The target is a DUF1795 domain-containing protein from Myxococcia.

Target sequence: MSSADVETQSFHGVQFAPPTEFELVETMLSFRAPVKDELRDPRLMHRQMNVQPNVILHRKHAKPDTPLEDIVGIALAEFIRTMVQLENVKKREFTFADGVDGFLISFDYPATKDKVLRQYHAFRLDEGILTSLALTADAIRVADSDDIENMYLQSLASLVTE

Starting binder sequence: SEEEKEELKEELKEELDELQIDLLNAFLIFHVFNKLDDDDDDDDDEVIDIDVNFPFGGISFSGKLTIPPKNPQQSIFDNFEELKEELLEELE

Here is the predicted structure of the unmutated complex.
């Protein structure tokens, strides 16, 4: 095999060639709000939260011939099974900005004695590839502001896959 | 001073809260996504060793976190809250 047959993968300004026979099975990207001294712009309302908000993007090959609704049902069941004291559990259809239909799961959970978090999971399935965004934020702050929730939901809906 | 000790306790609590939240988030997401491909509904208990090092040097703690099939969030919660109480008591 020549070096031209080794696939170099590019993401986030990084390139490398995996060892022979290694396959890409998952992609995960994490985004976090700035912390501390970066709370100088009042238009960045998410920086007023007690917890650093974050988004995790996850992509993987879905199980063959499995409808997205079934995949999301398994995820919801697992969230319920593994997380005690879930509150405000919701599942609904969710349309991404490019017109693709997916699903949104949301729930609140006590992460520490003093902090309750809300997590949103937006799922879409494109040609056998499951893509999800998991956004985590302070549940009280999100519940008190439709503007904050709308900003987060719009960000989740902006997901486009190729 | 007592005021300096209270500021240190609050800073330590915030750092521990951040670690607890990050660990739970990472574990939950990896765990659930691994289960999306699993046809087997039989889950093994997992024990996670936790080592915590603090920025003010010389203090570290180790513990075990058992994650049962139904309540991994509760297990992480209980162990970290106990760890935080133990560490904050040592600063008294």
């Amino acid at each position: 095999m020549s070096s031209a047959d080794v696939e170099t993968q590019s993401f986030h300004g990084v390139q490398f060639a995996p060892p022979t026979e290694f396959e890409l099975v998952e992609t995960m990207l994490s985004f976090r709000a700035p912390v501390k001294d970066e709370l100088r712009d009042p238009r960045l309302m998410h920086r007023q939260m007690n917890v650093q908000p974050n988004v995790i993007l996850h992509r993987k090959h879905a199980k063959p011939d499995t409808p997205l609704e079934d995949i999301v049902g398994i995820a919801l069941a697992e969230f319920i099974r593994t997380m005690v004291q879930l509150e405000n559990v919701k599942k609904r259809e969710f349309t991404f900005a490019d017109g693709v239909d997916g699903f949104l799961i949301s729930f609140d959970y006590p992460a520490t004695k003093d902090k309750v978090l809300r997590q949103y999971h937006a799922f879409r399935l494109d040609e056998g590839i499951l893509t999800s965004l998991a956004l985590t934020a302070d549940a009280i702050r999100v519940a008190d502001s439709d503007d904050i929730e709308n900003m987060y939901l719009q960000s989740l809906a902006s997901l486009v896959t190729e | 001073s007592e005021e300096e000790k209270e500021e240190l306790k609050e800073e330590l609590k915030e750092e521990l809260d951040e670690l607890q939240i990050d660990l739970l988030n990472a574990f939950l997401i990896f765990h659930v996504f691994n289960k999306l491909d699993d046809d087997d509904d039989d889950d093994d208990d997992e024990v996670i060793d936790i080592d915590v090092n603090f920025p003010f040097g010389g203090i570290s703690f180790s513990g075990k976190l058992t994650i049962p099939p139904k309540n991994p969030q509760q297990s992480i919660f209980d162990n970290f809250e106990e760890l935080k109480e133990e560490l904050l008591e040592e600063l008294e």

All structures and binding effects described here are computed predictions, and none has been measured in an experiment.

Problem: In trial 1, what does the binder loop mutation N71G do?

Solution: The variant scores about level with the start, which is kept. N71 rests against target V84, while glycine only grazes target R81 and T82. That side-chain contact appears dispensable here.

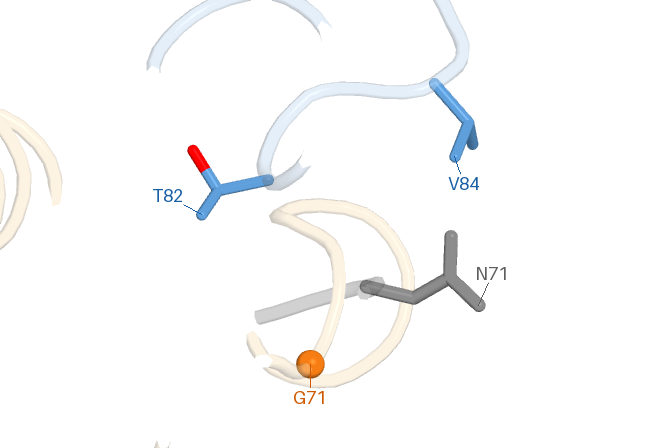
N71G near target T82 and V84, with the old side chain gray, the new one orange and target residues blue. Dashes in these pictures mark polar contacts in a single prediction; the description keeps to bonds found in a majority of the models.

Problem: Trial 2 makes I29T and D37F in the binder's first helix and Q73N in its second. How does it compare with the start?

Solution: It is predicted to bind better and becomes the best design so far. D37 forms a salt bridge with target K60, whereas F37 lies against target K60, H61, A62 and L130. T29 keeps the isoleucine's contacts with target I56 and A134, and N73 gives up the glutamine's hydrogen bonds. The ring's broader coverage may outweigh the losses, but no mutation is isolated.

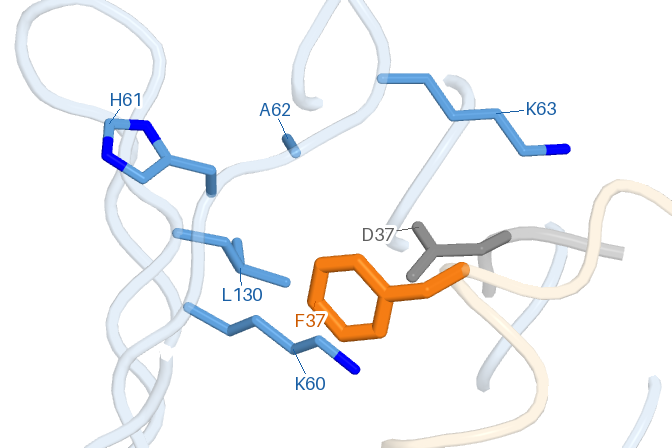
D37F with target K60, H61, A62, K63 and L130.

Problem: What follows when trial 3 adds A26Q and F30S in the first helix and Q74F in the second?

Solution: Predicted affinity rises, and all three are carried forward. F30 covers target M28, I56 and H58, while the small S30 hydrogen-bonds to H58. Q74 only brushes target V84, but F74 settles against target T82. Position 26 makes no lasting contact either way. The gain could come from the serine, the new ring or both.

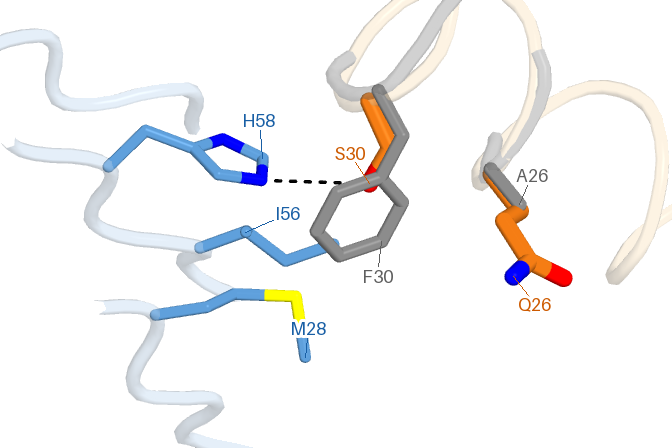
F30S and A26Q with target M28, I56 and H58.

Problem: Trial 4 combines E18F in the first helix, D38E in the loop and F77I in the second helix. How does it fare?

Solution: It scores below the best design so far and is dropped. F77 spans target M83 and P110 through K113, but isoleucine reaches only M83 and P110. Binder E81 also loses its salt bridge to target K113. F18's faint touch on target Q48 and E38's backbone hydrogen bond to target K63 apparently do not compensate.

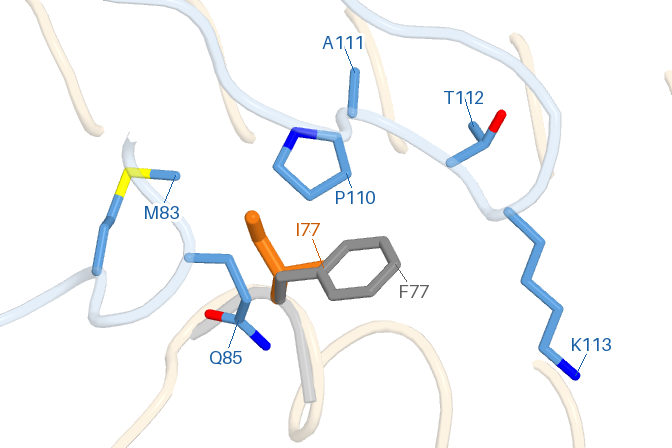
F77I with target M83, Q85 and P110 through K113.

Problem: What does F77I do alone, in trial 5?

Solution: Predicted affinity falls, so F77 stays. Position 77 again loses target A111, T112 and K113, and binder E81 loses its salt bridge. In this setting, the smaller side chain probably leaves too much of the patch uncovered.

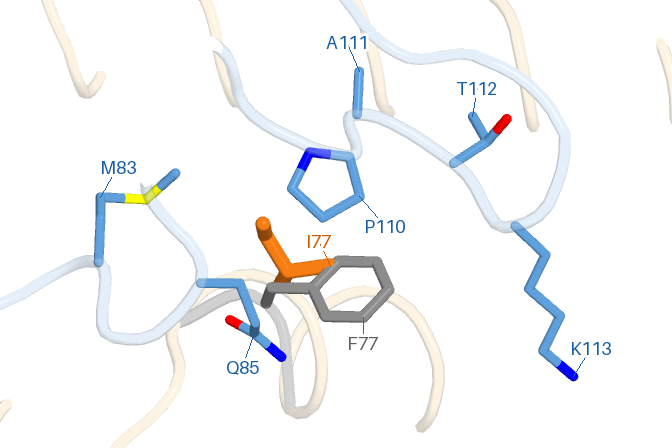
F77I alone, with target M83, Q85 and P110 through K113.

Problem: Trial 6 joins F77I to P69L in the loop and P72L in the second helix. What happens?

Solution: This combination scores above the best design so far and replaces it. L69 only skims target T82, giving up the proline's backbone hydrogen bond to target R81. L72, however, nestles against T82 and forms a backbone hydrogen bond with it, which proline cannot donate. I77 now reaches target P110, A111 and T112. Replacing the prolines may reseat the helix so that isoleucine fits.

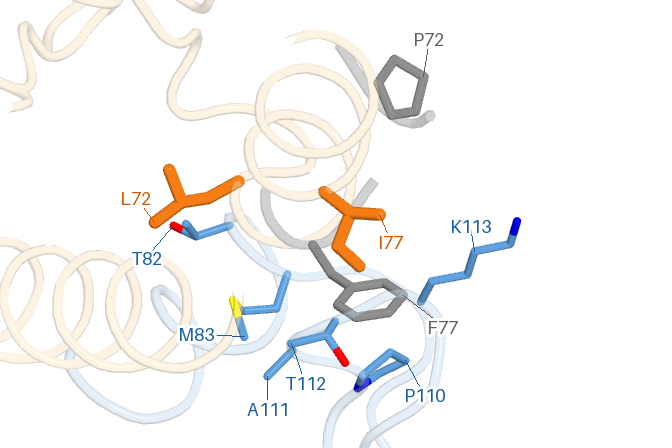
F77I and P72L with target T82, M83 and P110 through K113, the old binder laid onto the new pose.

Problem: How do the first-helix mutations E14K, N25W and V32F affect the design in trial 7?

Solution: It is predicted to bind far worse and is discarded. W25 trades a hydrogen bond to target Q119 for contact with target N54 and I56. V32 fits against target A75, E78 and F79, while F32 shifts from A75 toward T82, and binder L72 loses its side-chain contact with T82. K14 hardly meets the target. The large rings may crowd the interface, though their effects are not separated.

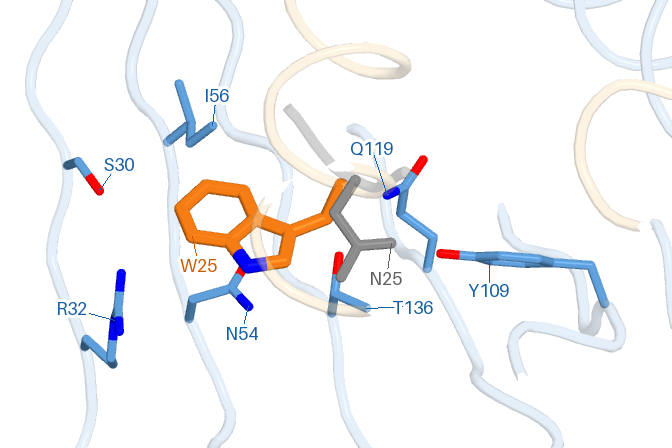
N25W with target S30, R32, N54, I56, Y109, Q119 and T136.

Problem: Trial 8 makes E14K, D17P and L24F in the same helix. Which way does it go?

Solution: Predicted affinity drops, and none is kept. F24 retains the leucine's contacts with target Y109 and A111 and adds M83, while position 14 stays clear of the target. P17 loses the aspartate's contact with target T112. Proline also breaks a helix's hydrogen bonding, making it a plausible cause.

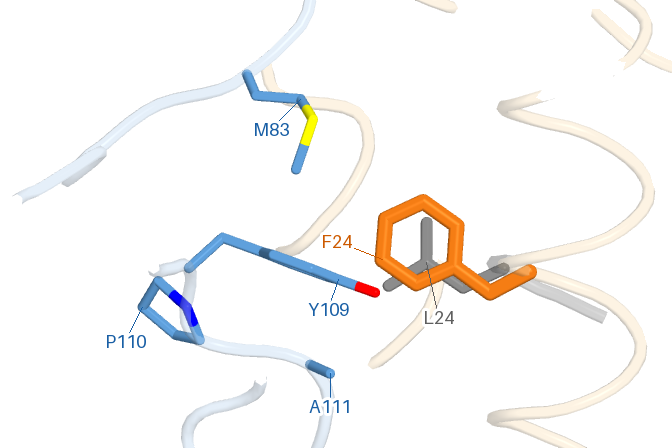
L24F with target M83, Y109, P110 and A111.

Problem: What comes of trial 9, with L28Y in the first helix, E46D in the loop and E81Y in the second helix?

Solution: The variant scores below the best design so far, which stands. Y28 keeps the leucine's contacts with target F79 and M83 and adds a hydrogen bond to target T82. D46 gains a salt bridge to target R81, and Y81, like the glutamate, touches target K113. Binder V32 loses target E78, but the contacts do not clearly explain the decline.

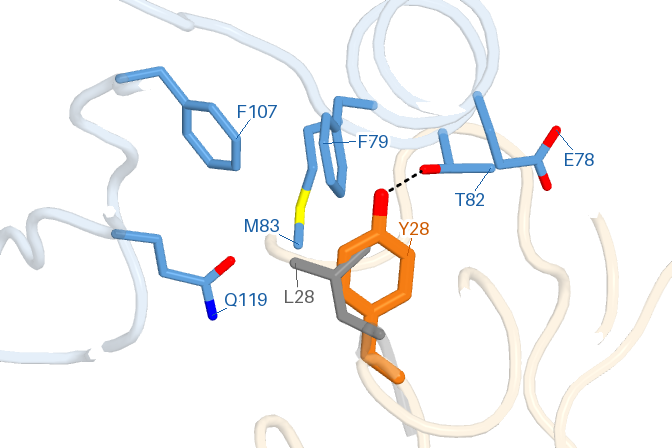
L28Y with target E78, F79, T82, M83, F107 and Q119.

Problem: Trial 10 tries S30N and L36F in the first helix with L72I in the second. What is the effect?

Solution: Predicted binding is essentially unchanged, and the mutations are not adopted. N30 touches target M28, whereas serine grazes H58. F36 keeps target I71 and I74, loses A75 and adds A62, K63 and T66. I72 holds target T82 as leucine does. Touching more residues need not improve a design.

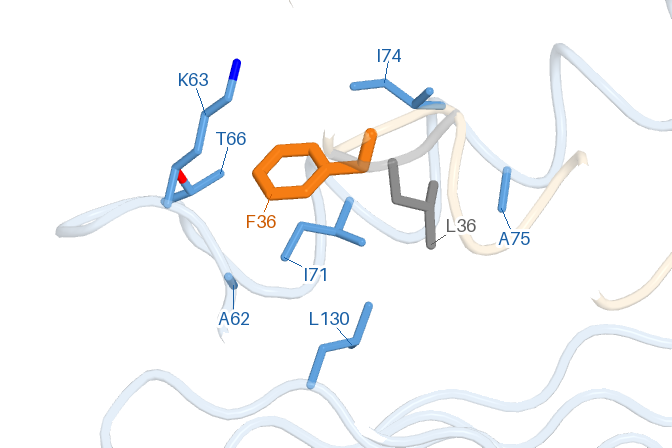
L36F with target A62, K63, T66, I71, I74, A75 and L130.

Problem: What does T29V, in the first helix, do in trial 11?

Solution: Predicted affinity rises, and valine is carried forward. T29 at this stage touches target I56, while V29 also reaches A134. Swapping a hydroxyl for a methyl at nearly constant size probably suits this nonpolar patch, even though binder N25 loses its hydrogen bond to target Q119.

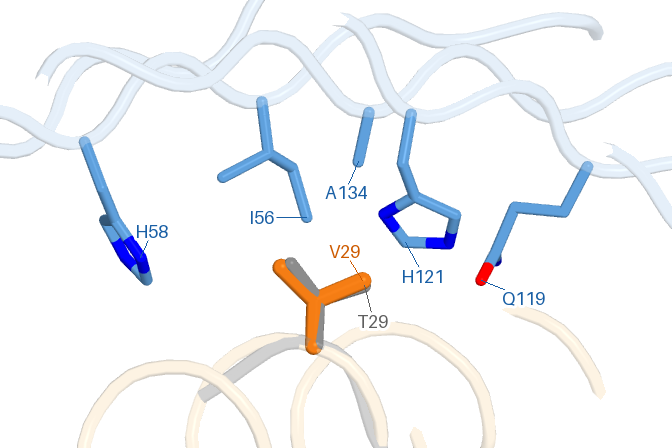
T29V with target I56, H58, Q119, H121 and A134.

Problem: How does I77M, in the second helix, fare in trial 12?

Solution: It is predicted to bind worse, so isoleucine remains. Methionine keeps target P110 and T112 and gains K113, but loses A111. Isoleucine also misses A111 in trials 4 and 5, suggesting that reaching this residue matters more than side-chain size alone.

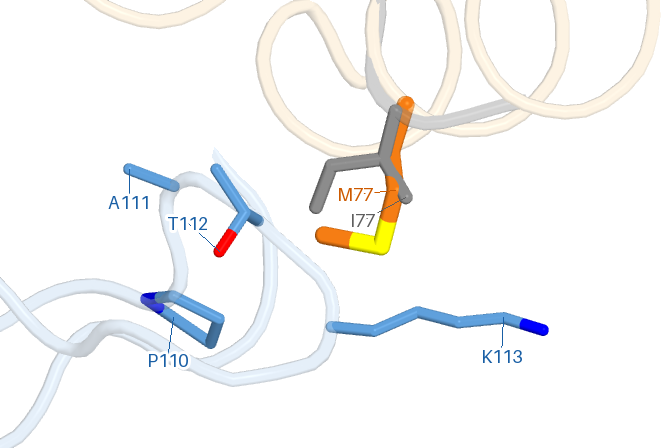
I77M with target P110, A111, T112 and K113.

Problem: Trial 13 reverses a charge in the first helix with E14R. What results?

Solution: It scores about the same as the best design so far, and E14 stays. The glutamate's salt bridge to target K115 disappears, and arginine finds no lasting partner. That bridge comes and goes between models and seems to contribute little.

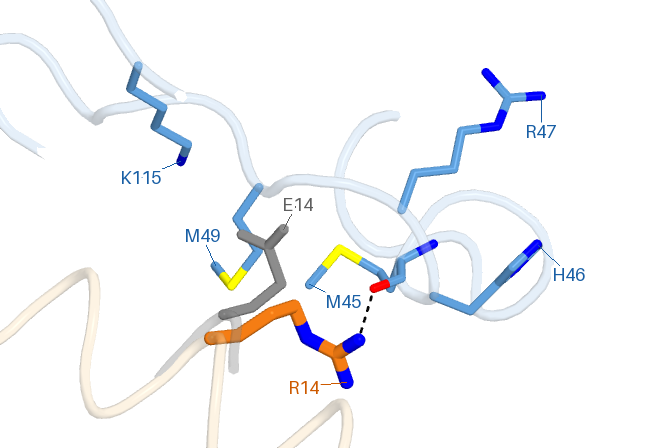
E14R with target M45, H46, R47, M49 and K115.

Problem: Where do the loop mutations D45N and N71G, with E81D in the second helix, leave trial 14?

Solution: Predicted affinity falls, and the variant is set aside. G71 keeps a backbone hydrogen bond with target T82 but loses V84. D81 stays against target K113 and adds a salt bridge, while position 45 remains off the interface. N71G is neutral in trial 1, though in a different setting, so the cause is unclear.

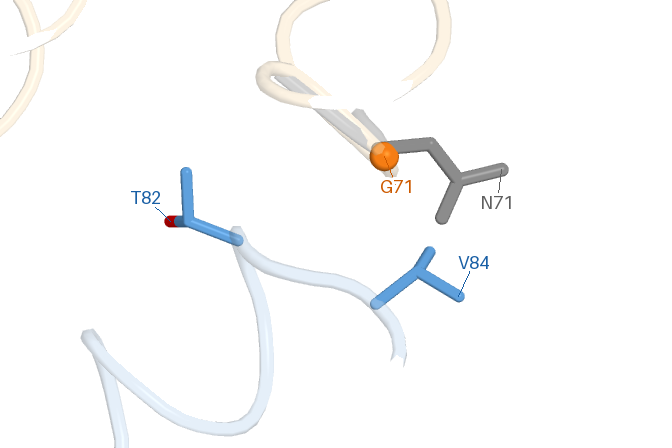
N71G with target T82 and V84.

Problem: Trial 15 makes Q20S in the first helix, L69S in the loop and I77E in the second helix. How does it compare?

Solution: It scores far below the best design so far and is dropped. The model cannot place it reliably, so its contacts are unknown. Q20 ordinarily hydrogen-bonds to the backbone of target A111, L69 leans on target T82, and I77 covers target P110 through T112. Shrinking the first two and putting a charge on that largely nonpolar patch could each contribute.

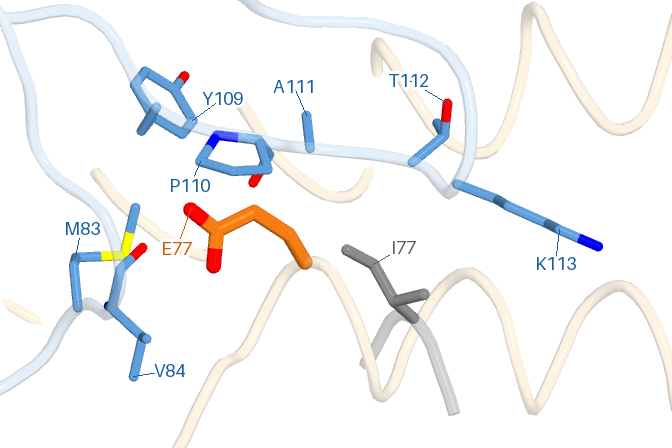
I77E with target M83, V84 and Y109 through K113, the variant laid onto the earlier design's pose.

Problem: What happens in trial 16, with E14R and L28R in the first helix and F74Y in the second?

Solution: Predicted affinity falls sharply, and none is retained. R28 hydrogen-bonds to target Q119 but puts a charge among target F79, M83 and F107. Y74 keeps target V84 and P110 and hydrogen-bonds to Q85. Binder N71 and L72 both lose contacts with target T82. Since E14R alone is neutral, burying R28 is a likely cause, although F74Y cannot be excluded.

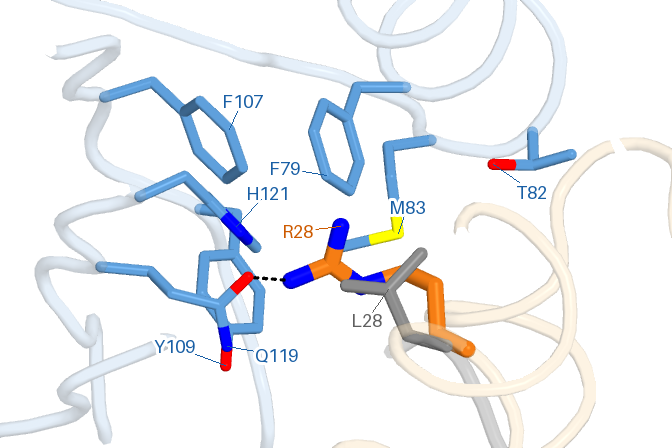
L28R with target F79, T82, M83, F107, Y109, Q119 and H121.

The best design overall comes from trial 11 and is predicted to bind far better than the start. It carries A26Q, I29V, F30S, D37F, P69L, P72L, Q73N, Q74F and F77I.

Final sequence: SEEEKEELKEELKEELDELQIDLLNQFLVSHVFNKLFDDDDDDDDEVIDIDVNFPFGGISFSGKLTIPLKNLNFSIIDNFEELKEELLEELE

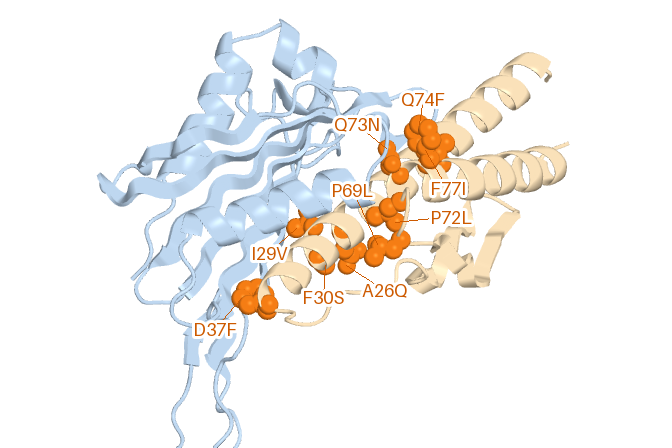
The whole final complex, with the target pale blue, the binder pale orange and side chains that differ from the start as orange spheres.

The predictions favor a first helix with a nonpolar face: binder L24 against target Y109 and A111, L28 against F79 and M83, V29 against I56 and A134, and V32 and L36 along the target helix around A75. Binder F33 and F37 supply rings near target K60 and L130. Polar binder residues complete the fit, with Q20 bonding to target A111 and D22 pairing with target R32.

Around the second helix, the predictions favor leucines at binder 69 and 72 beside target T82, phenylalanine at 74 by target V84 and P110, and a hydrophobic residue at 77 that reaches target A111. Isoleucine serves there only once the prolines are replaced. The charge at binder 14 appears to matter little. Judging from combined mutations, the predictions disfavor charges at 28 and 77, large rings at 25, 28 and 32, and proline within the first helix.